The target is a bacterial toxin of the HicA family, part of a type II toxin-antitoxin system.

Target sequence: MPRKIRELLRDLEKAGFKNRGGKGSHRNLEHSSGVRITISGKTGDDAKPYQEKEVKQKIQETES

Starting nanobody (VHH): EVQLLESGGGLVQPGGSLRLSCAASGFHDHYYYLSWVRQAPGKGPEWVSGIFLYYGITYYARSVKGRFTISRDNSKNTLYLQMNSLRAEDTAVYYCARENGDGGYPRSGHYFAYRGQGTLVTVSS

Co-folded model of the target and the binder:
């Protein structure tokens, strides 16, 4: 079952990313390590597979 | 209701290996983070390892990295901690714990809100 966009945003916040704002429906999030990700879409929409994959990859990049 | 039950502890010689299990019942895929935490006699709790369940991302304390491996069996609600190259300082009661979802970074101190009874690991010659 896919995550909702709001659930991806919660996952990123739990992993230490902070929302730095964005343009239109885009949200720029940044981790203190310097890792960044942009998430687009309405919070109630289902995330697309590529968004879930990118979130996973970016969270993994914060592991040191 | 979620229940966590640790097992697999025991007495082992330095350099030895041991695998801990955590049986989770009532568990739902909504949990973001499970961890192993240990508490040595007279000391405060120490986070050991964690797994971000949805993504399968694993984390380790520096003191155990390269010696311990956290894993899970997706078909069985079971979390494992494989402990290799054990040392006397690894002696502790080991707990499986979950984040209650109210916040905190993975590795935060909130892990003790939801844990089992623990399993004792003693490393001694």
């Amino acid at each position: 079952m896919p995550r909702k966009i709001r659930e991806l945003l919660r996952d990123l916040e739990k992993a230490g990313f902070k929302n730095r704002g964005g343009k239109g429906s885009h949200r720029n999030l940044e981790h203190s390590s310097g890792v960044r990700i942009t998430i687009s879409g309405k919070t109630g929409d289902d995330a697309k597979p590529y968004q879930e994959k990118e979130v996973k990859q970016k969270i993994q990049e914060t592991e040191s | 209701e979620v229940q966590l039950l640790e097992s697999g502890g025991g007495l082992v010689q330095p350099g030895g290996s041991l695998r801990l299990s955590c049986a989770a019942s009532g568990f739902h895929d909504h949990y973001y983070y499970l961890s192993w935490v240990r508490q040595a006699p007279g000391k405060g709790p120490e986070w050991v390892s964690g797994i971000f369940l949805y993504y399968g991302i694993t984390y380790y304390a520096r003191s155990v990295k390269g010696r311990f491996t956290i894993s899970r069996d997706n078909s069985k609600n079971t979390l494992y901690l494989q402990m290799n190259s054990l040392r006397a300082e690894d002696t502790a009661v080991y707990y499986c714990a979950r984040e209650n979802g109210d916040g905190g970074y993975p590795r935060s101190g909130h892990y003790f809100a939801y844990r089992g009874q623990g399993t004792l690991v003693t490393v001694s010659s």

The site is mostly helical, with the target's nonpolar Ala15, Val55 and Ile59 lying among charged residues such as Asp11, Lys14 and Glu63. Numbering runs sequentially along each chain, without an antibody scheme. All structures and outcomes here are computed predictions, and binding has not been measured.

## Round 1: CDR1 tyrosines

Q: The binder's Tyr31 and Tyr33 have no stable contact with the target. What do Tyr31His and Tyr33Ala do?

A: The design ranks higher and becomes the running best. Neither new residue engages the target, but binder Asp102 gains salt bridges to target Arg10 and Lys14, suggesting an indirect benefit.

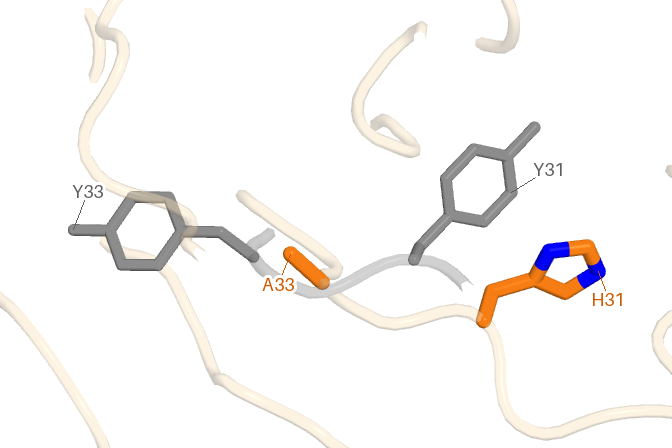
Tyr31His and Tyr33Ala, old side chains gray and new ones orange, with no target residue (blue elsewhere) near enough to draw. Here and below, any dashes link polar atoms that lie close in one sampled model; the text follows the consensus of the predictions, so the two can differ.

## Round 2: Positions 52 and 99

Q: In CDR2, Phe52 rests against target Asp11, while CDR3's Glu99 now lacks a steady partner. How do Phe52Leu and Glu99Asp fare?

A: They rank lower. Leu52 meets target Lys14 and Ala15, and Asp99 pairs with that lysine. However, the binder shifts and its Tyr54 loses target Glu52, which may offset the gains.

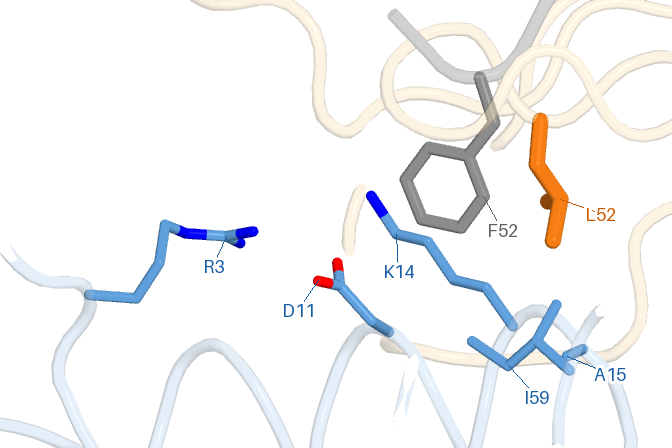
Phe52Leu with target Asp11, Lys14 and Ala15.

## Round 3: CDR3 glycines

Q: Gly103 grazes target Arg10 and Lys14, and Gly104 makes no lasting contact. What follows from Gly103Thr and Gly104Val?

A: The variant ranks lower and cannot be placed reliably. Branched side chains may restrict a loop shape that glycine allows.

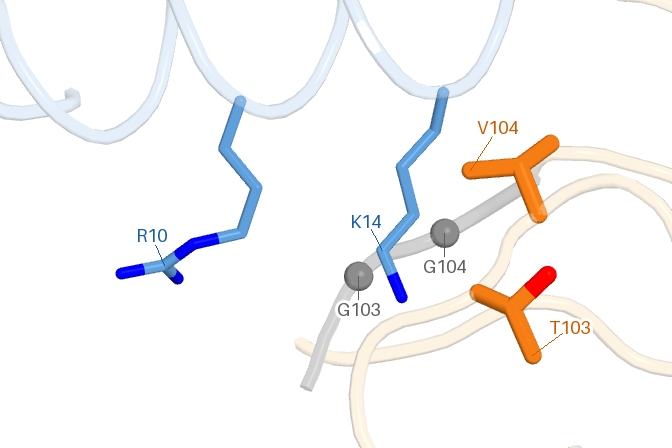
Gly103Thr and Gly104Val overlaid on the earlier pose, with target Arg10 and Lys14.

## Round 4: Positions 30 and 52

Q: What if Phe52Leu, replacing the ring against target Asp11, comes with His30Asp at a noncontacting CDR1 position?

A: This pair also ranks lower. Asp30 finds no partner, while Leu52 again meets target Lys14 and Ala15 in a shifted pose. The shared leucine probably drives that shift.

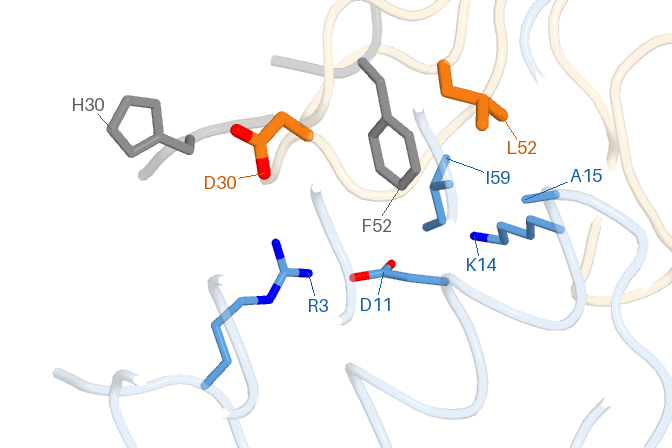
Phe52Leu and His30Asp with target Asp11, Lys14 and Ala15.

## Round 5: Positions 54 and 57

Q: In CDR2, Tyr54 touches target Arg3 and hydrogen-bonds to Glu52, while Ile57 lies against target Ile59 and Gln60. What about Tyr54Thr with Ile57Val?

A: The result ranks far lower, with no dependable pose. Both side chains shrink, so lost packing is a plausible cause.

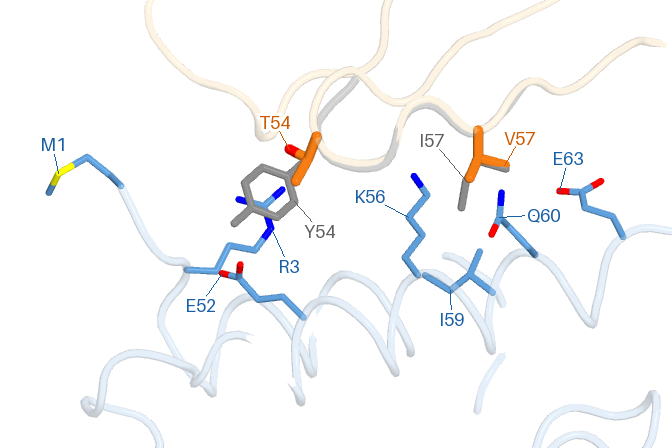
Tyr54Thr and Ile57Val overlaid on the earlier pose, with target Arg3, Glu52 and Ile59.

## Round 6: Positions 52 and 55

Q: Phe52 and Tyr55 both touch target Asp11. The tyrosine hydrogen-bonds to it and also lies along target Val55 and Lys56. How do Phe52Lys and Tyr55Glu compare?

A: They rank far lower, and the placement is uncertain. Glutamate beside target Asp11 may be repelled, and two aromatic surfaces disappear at once.

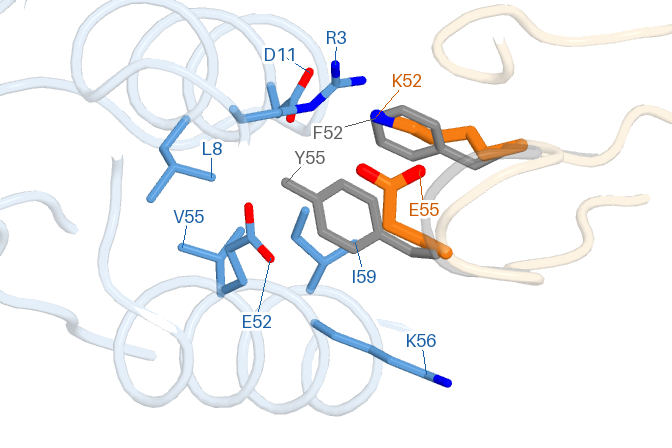
Phe52Lys and Tyr55Glu overlaid on the earlier pose, with target Asp11, Val55 and Lys56.

## Round 7: Positions 55 and 103

Q: What happens when Tyr55Glu, replacing that partner of target Asp11, joins Gly103Tyr, where glycine skims target Arg10 and Lys14?

A: Again the design ranks far lower, without a reliable pose. Suspicion falls on the shared glutamate, although bulk at position 103 may contribute.

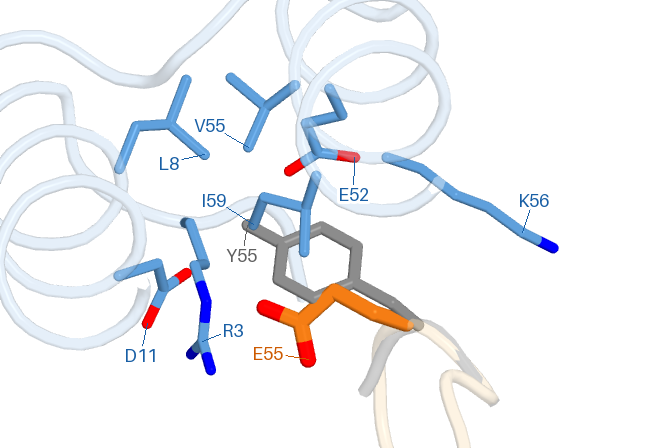
Tyr55Glu overlaid on the earlier pose, with target Asp11, Val55 and Lys56.

## Round 8: Positions 52 and 104

Q: Phe52 still contacts target Asp11, and Gly104 has no steady partner. What does Phe52Leu do alongside Gly104Val?

A: The combination ranks higher and is carried forward. The pose shifts, with Leu52 against target Lys14 and Ala15. Val104 covers the same alanine and forms a backbone-to-backbone hydrogen bond with the lysine, while binder Thr58 bonds to target Glu63 and Ser64. Both substitutions rank lower in their earlier pairings, so valine may suit the pose that leucine encourages.

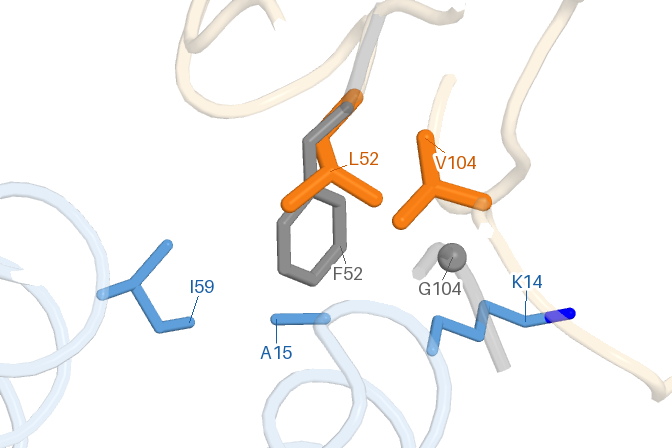
Phe52Leu and Gly104Val with target Lys14, Ala15 and Ile59, the old binder overlaid on the new pose.

## Round 9: CDR3 acids

Q: Glu99 now forms a salt bridge with target Lys14, while Asp102 has no stable contact. Where do Glu99Asp and Asp102Gly land?

A: Higher, making a new running best. The shorter Asp99 keeps the bridge, Gly102 brushes the lysine, and binder Tyr32 settles against target Arg10 and Lys14. Smaller side chains may permit a closer fit.

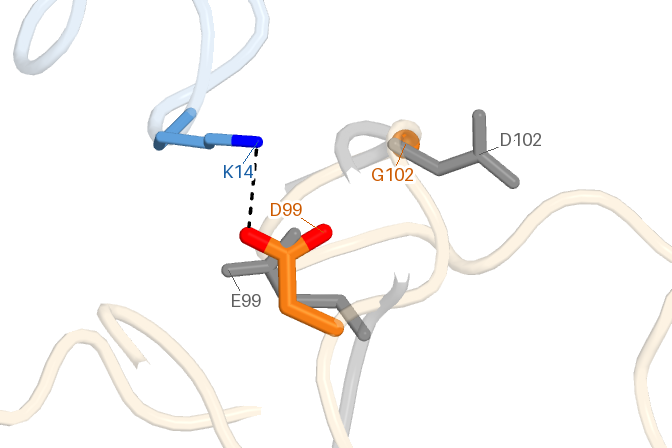
Glu99Asp and Asp102Gly with target Lys14.

## Round 10: Positions 103 and 107

Q: In CDR3, Gly103 lightly touches target Lys14, and Arg107 has no regular partner. What comes of Gly103Val and Arg107Tyr?

A: The ranking is far lower. Val103 only grazes target Glu13, Lys14 and Gly16, and Tyr107 stays unengaged. Binder Tyr32 and Asp99 lose their packing against the lysine, perhaps because valine crowds it.

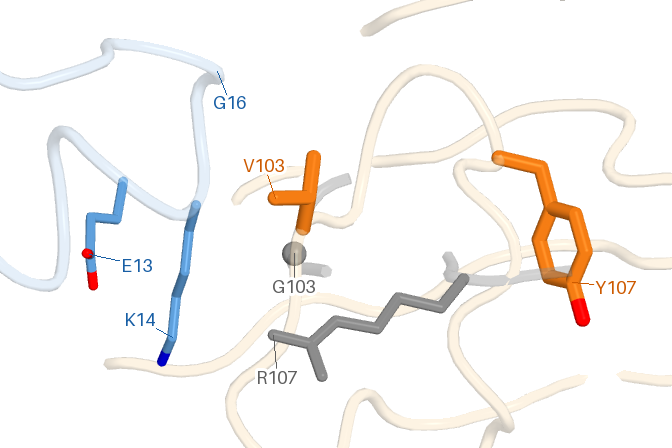
Gly103Val and Arg107Tyr with target Glu13, Lys14 and Gly16.

## Round 11: Positions 32 and 52

Q: Tyr32 contacts target Arg10 and Lys14, and Leu52 covers target Lys14 and Ala15. What is the effect of Tyr32Glu with Leu52Val?

A: The design ranks far lower and has no trustworthy pose. Glutamate could complement those basic residues, but the lost ring or valine's shorter reach may matter more.

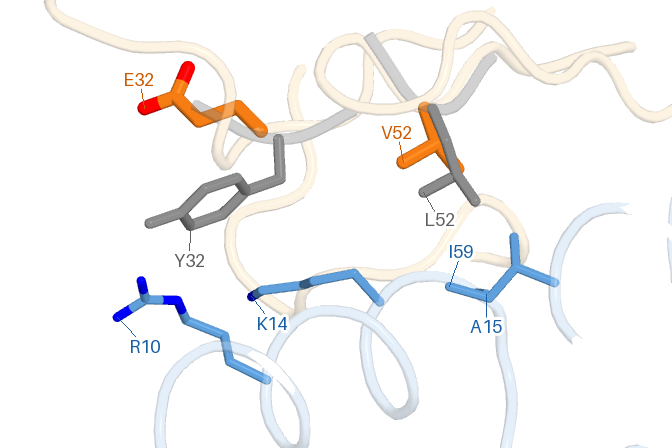
Tyr32Glu and Leu52Val overlaid on the earlier pose, with target Arg10, Lys14 and Ala15.

## Round 12: Positions 59 and 102

Q: CDR2's Tyr59 lies against target Thr62 and Glu63, hydrogen-bonding to the former, and Gly102 skims target Lys14. How do Tyr59Trp and Gly102Glu do?

A: They rank lower. Trp59 additionally reaches target Ala15 and Ile59, but binder Tyr32 and Asp99 lose packing on target Lys14. That loss, or Glu102 approaching the like-charged target Glu13, may outweigh the added surface.

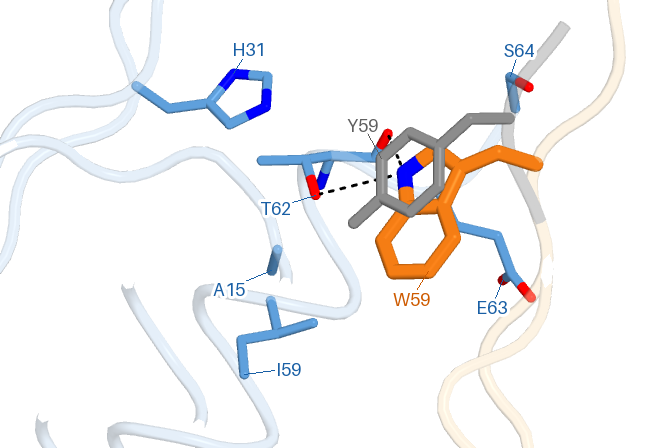
Tyr59Trp with target Ala15, Ile59, Thr62 and Glu63.

## Round 13: Positions 53 and 58

Q: In CDR2, Leu53 has no lasting contact, while Thr58 hydrogen-bonds to target Glu63 and Ser64. What about Leu53Val and Thr58Ile?

A: This variant ranks lower. Val53 is unengaged, and Ile58 bonds to both partners through backbone alone. The missing hydroxyl may matter, as may reduced packing around target Lys14.

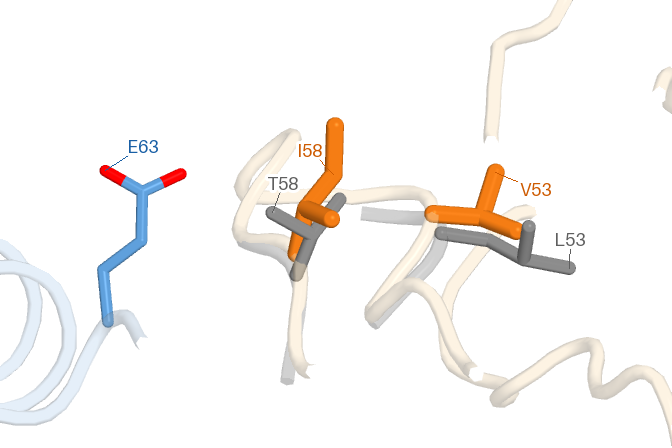
Leu53Val and Thr58Ile with target Glu63.

## Round 14: Positions 58 and 106

Q: What if Thr58Ile, beside target Glu63 and Ser64, comes with Pro106Ile at a noncontacting CDR3 position?

A: It ranks lower too. Ile106 gains a backbone hydrogen bond to target Lys14, but Ile58 loses both partners. Together with round 13, this suggests that position 58 favors a polar side chain.

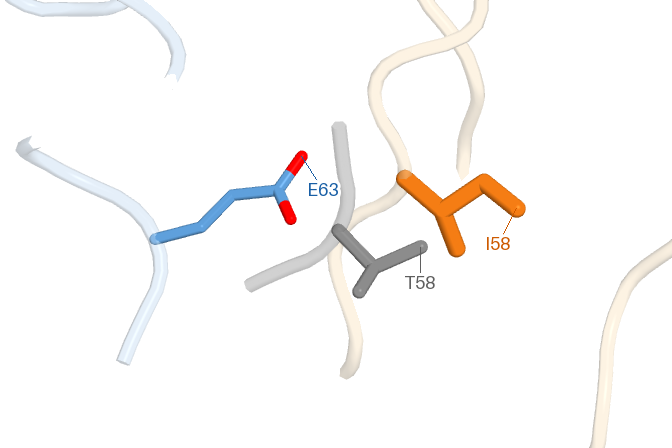
Thr58Ile with target Glu63.

## Round 15: Positions 52 and 59

Q: Leu52 sits on target Lys14 and Ala15, and Tyr59 on target Thr62 and Glu63. How do Leu52Phe and Tyr59Trp compare?

A: The larger pair ranks lower. Phe52 adds contact with target Asp11, and Trp59 with target Ala15. Binder Asp99 loses its salt bridge to target Lys14, possibly the greater cost.

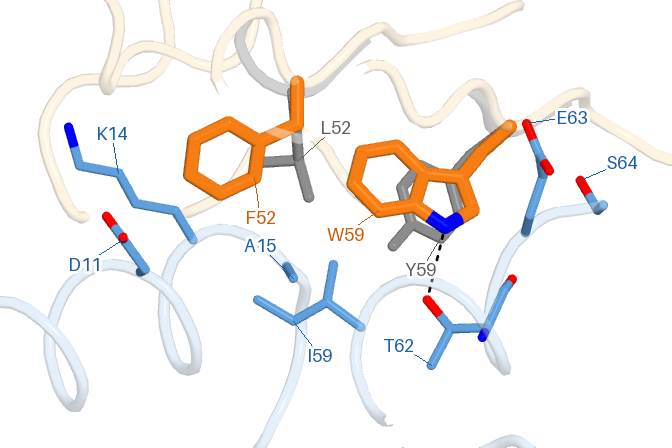
Leu52Phe and Tyr59Trp with target Asp11, Lys14, Ala15 and Thr62.

## Round 16: Positions 54 and 59

Q: Tyr54 now only brushes target Arg3, while Tyr59 engages target Thr62 and Glu63. What do Tyr54Phe and Tyr59Pro bring?

A: A lower rank and a shifted pose. Phe54 has no stable partner, and Pro59 scarcely reaches target Glu63. Proline lacks tyrosine's reach and hydroxyl, which may explain the drop.

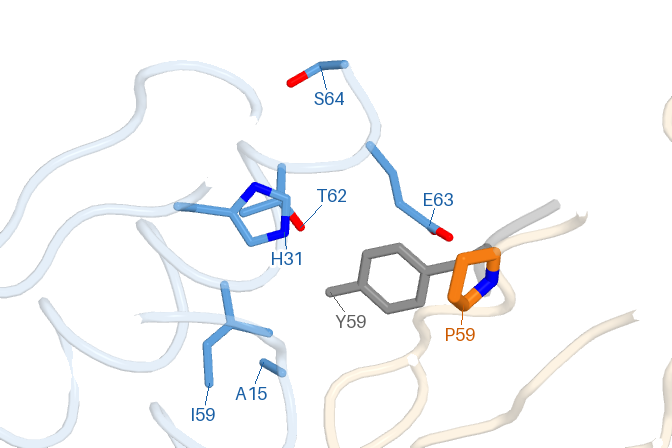
Tyr59Pro with target Thr62 and Glu63.

## Round 17: Positions 53 and 106

Q: Neither Leu53 nor Pro106 steadily touches the target. What happens with Leu53Ile and Pro106Val?

A: The design ranks higher and takes over as the running best. Neither new residue makes a stable contact. Binder His31 gains packing against target Arg3, while binder Tyr32 loses its own against target Arg10 and Lys14. These contacts do not clearly explain the gain.

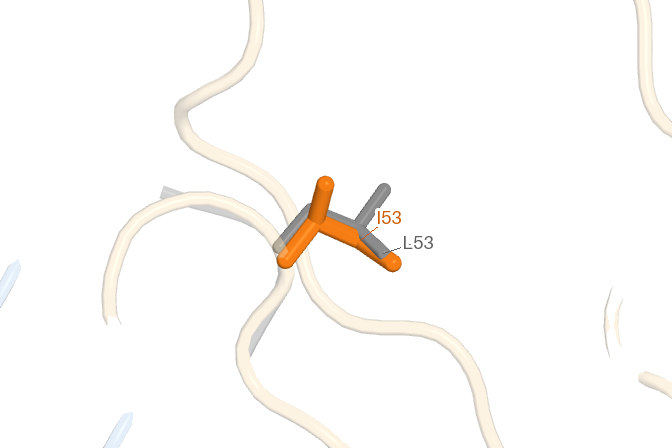
Leu53Ile, with no target residue near enough to draw.

## Round 18: Positions 55 and 59

Q: Tyr55 contacts target Asp11, Lys56 and Ile59, and Tyr59 contacts target Thr62 and Glu63. Where do Tyr55Glu and Tyr59Leu rank?

A: Far lower, with no reliable placement. Each tyrosine supplies both packing and a hydrogen bond, which the replacements probably cannot reproduce.

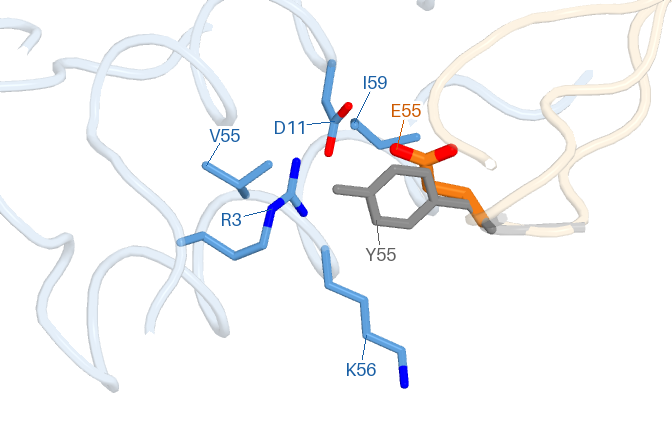
Tyr55Glu overlaid on the earlier pose, with target Asp11, Lys56 and Ile59.

## Round 19: Positions 55 and 105

Q: Tyr55 hydrogen-bonds to target Asp11, while CDR3's Tyr105 rests on target Gly16 and bonds to the target's His31. What about Tyr55His and Tyr105Ala?

A: The pair ranks far lower, and its pose is uncertain. Histidine may be too short to replace tyrosine, and alanine removes a ring altogether, so either could be responsible.

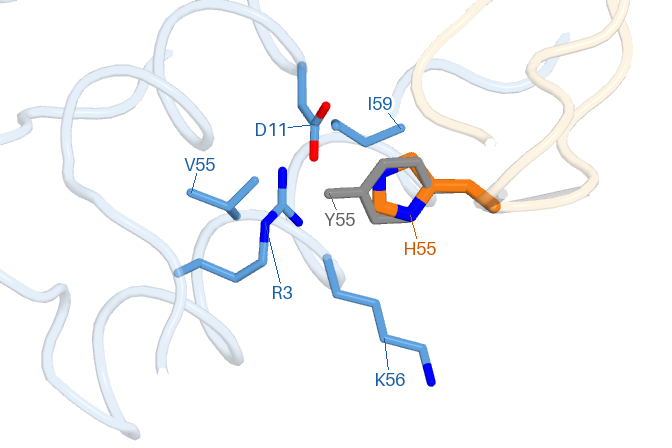
Tyr55His overlaid on the earlier pose, with target Asp11, Lys56 and Ile59.

## What this target wants

The best design comes from round 17. It carries Tyr31His, Tyr33Ala, Phe52Leu, Leu53Ile, Glu99Asp, Asp102Gly, Gly104Val and Pro106Val, ranks far higher than the start, and has a confidently predicted interface.

Final sequence: EVQLLESGGGLVQPGGSLRLSCAASGFHDHHYALSWVRQAPGKGPEWVSGILIYYGITYYARSVKGRFTISRDNSKNTLYLQMNSLRAEDTAVYYCARDNGGGVYVRSGHYFAYRGQGTLVTVSS

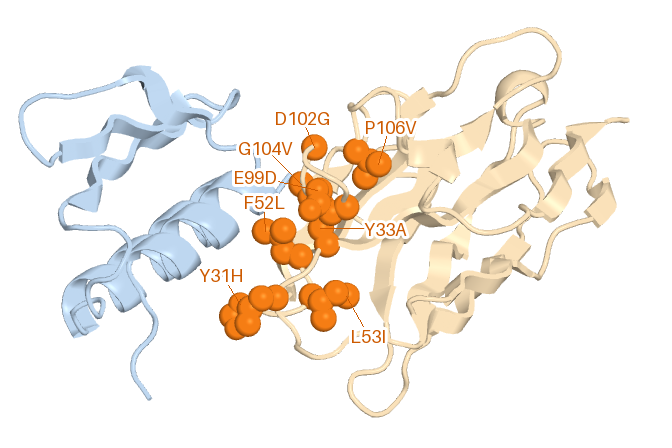
The final complex, target pale blue and binder pale orange, with side chains that differ from the start as orange spheres.

In CDR2, the predictions favor aliphatic packing combined with hydroxyl-bearing side chains. Leu52 covers target Lys14 and Ala15, and Ile57 lies against target Ile59, Gln60 and Glu63. Tyr55, Thr58 and Tyr59 hydrogen-bond to target Asp11, Glu63 and Thr62, respectively, while the backbones of binder Thr58 and Tyr60 hold target Ser64.

In CDR3, they favor a short acid at 99 to pair with target Lys14, valine at 104 over target Ala15, and tyrosine at 105 against target Gly16 and His31. Leucine at 52 ranks higher only in the company of that valine. From CDR1, the binder's His31 reaches target Arg3 and Asp11.

The predictions disfavor designs that replace binder Tyr55 or Tyr59, add a side chain at Gly103, or put isoleucine at 58. Because every substitution comes in a pair, these are recurring patterns rather than isolated effects. Extra contact is no guarantee either: both designs with tryptophan at 59 reach new surface, yet give up interactions with target Lys14 and rank lower.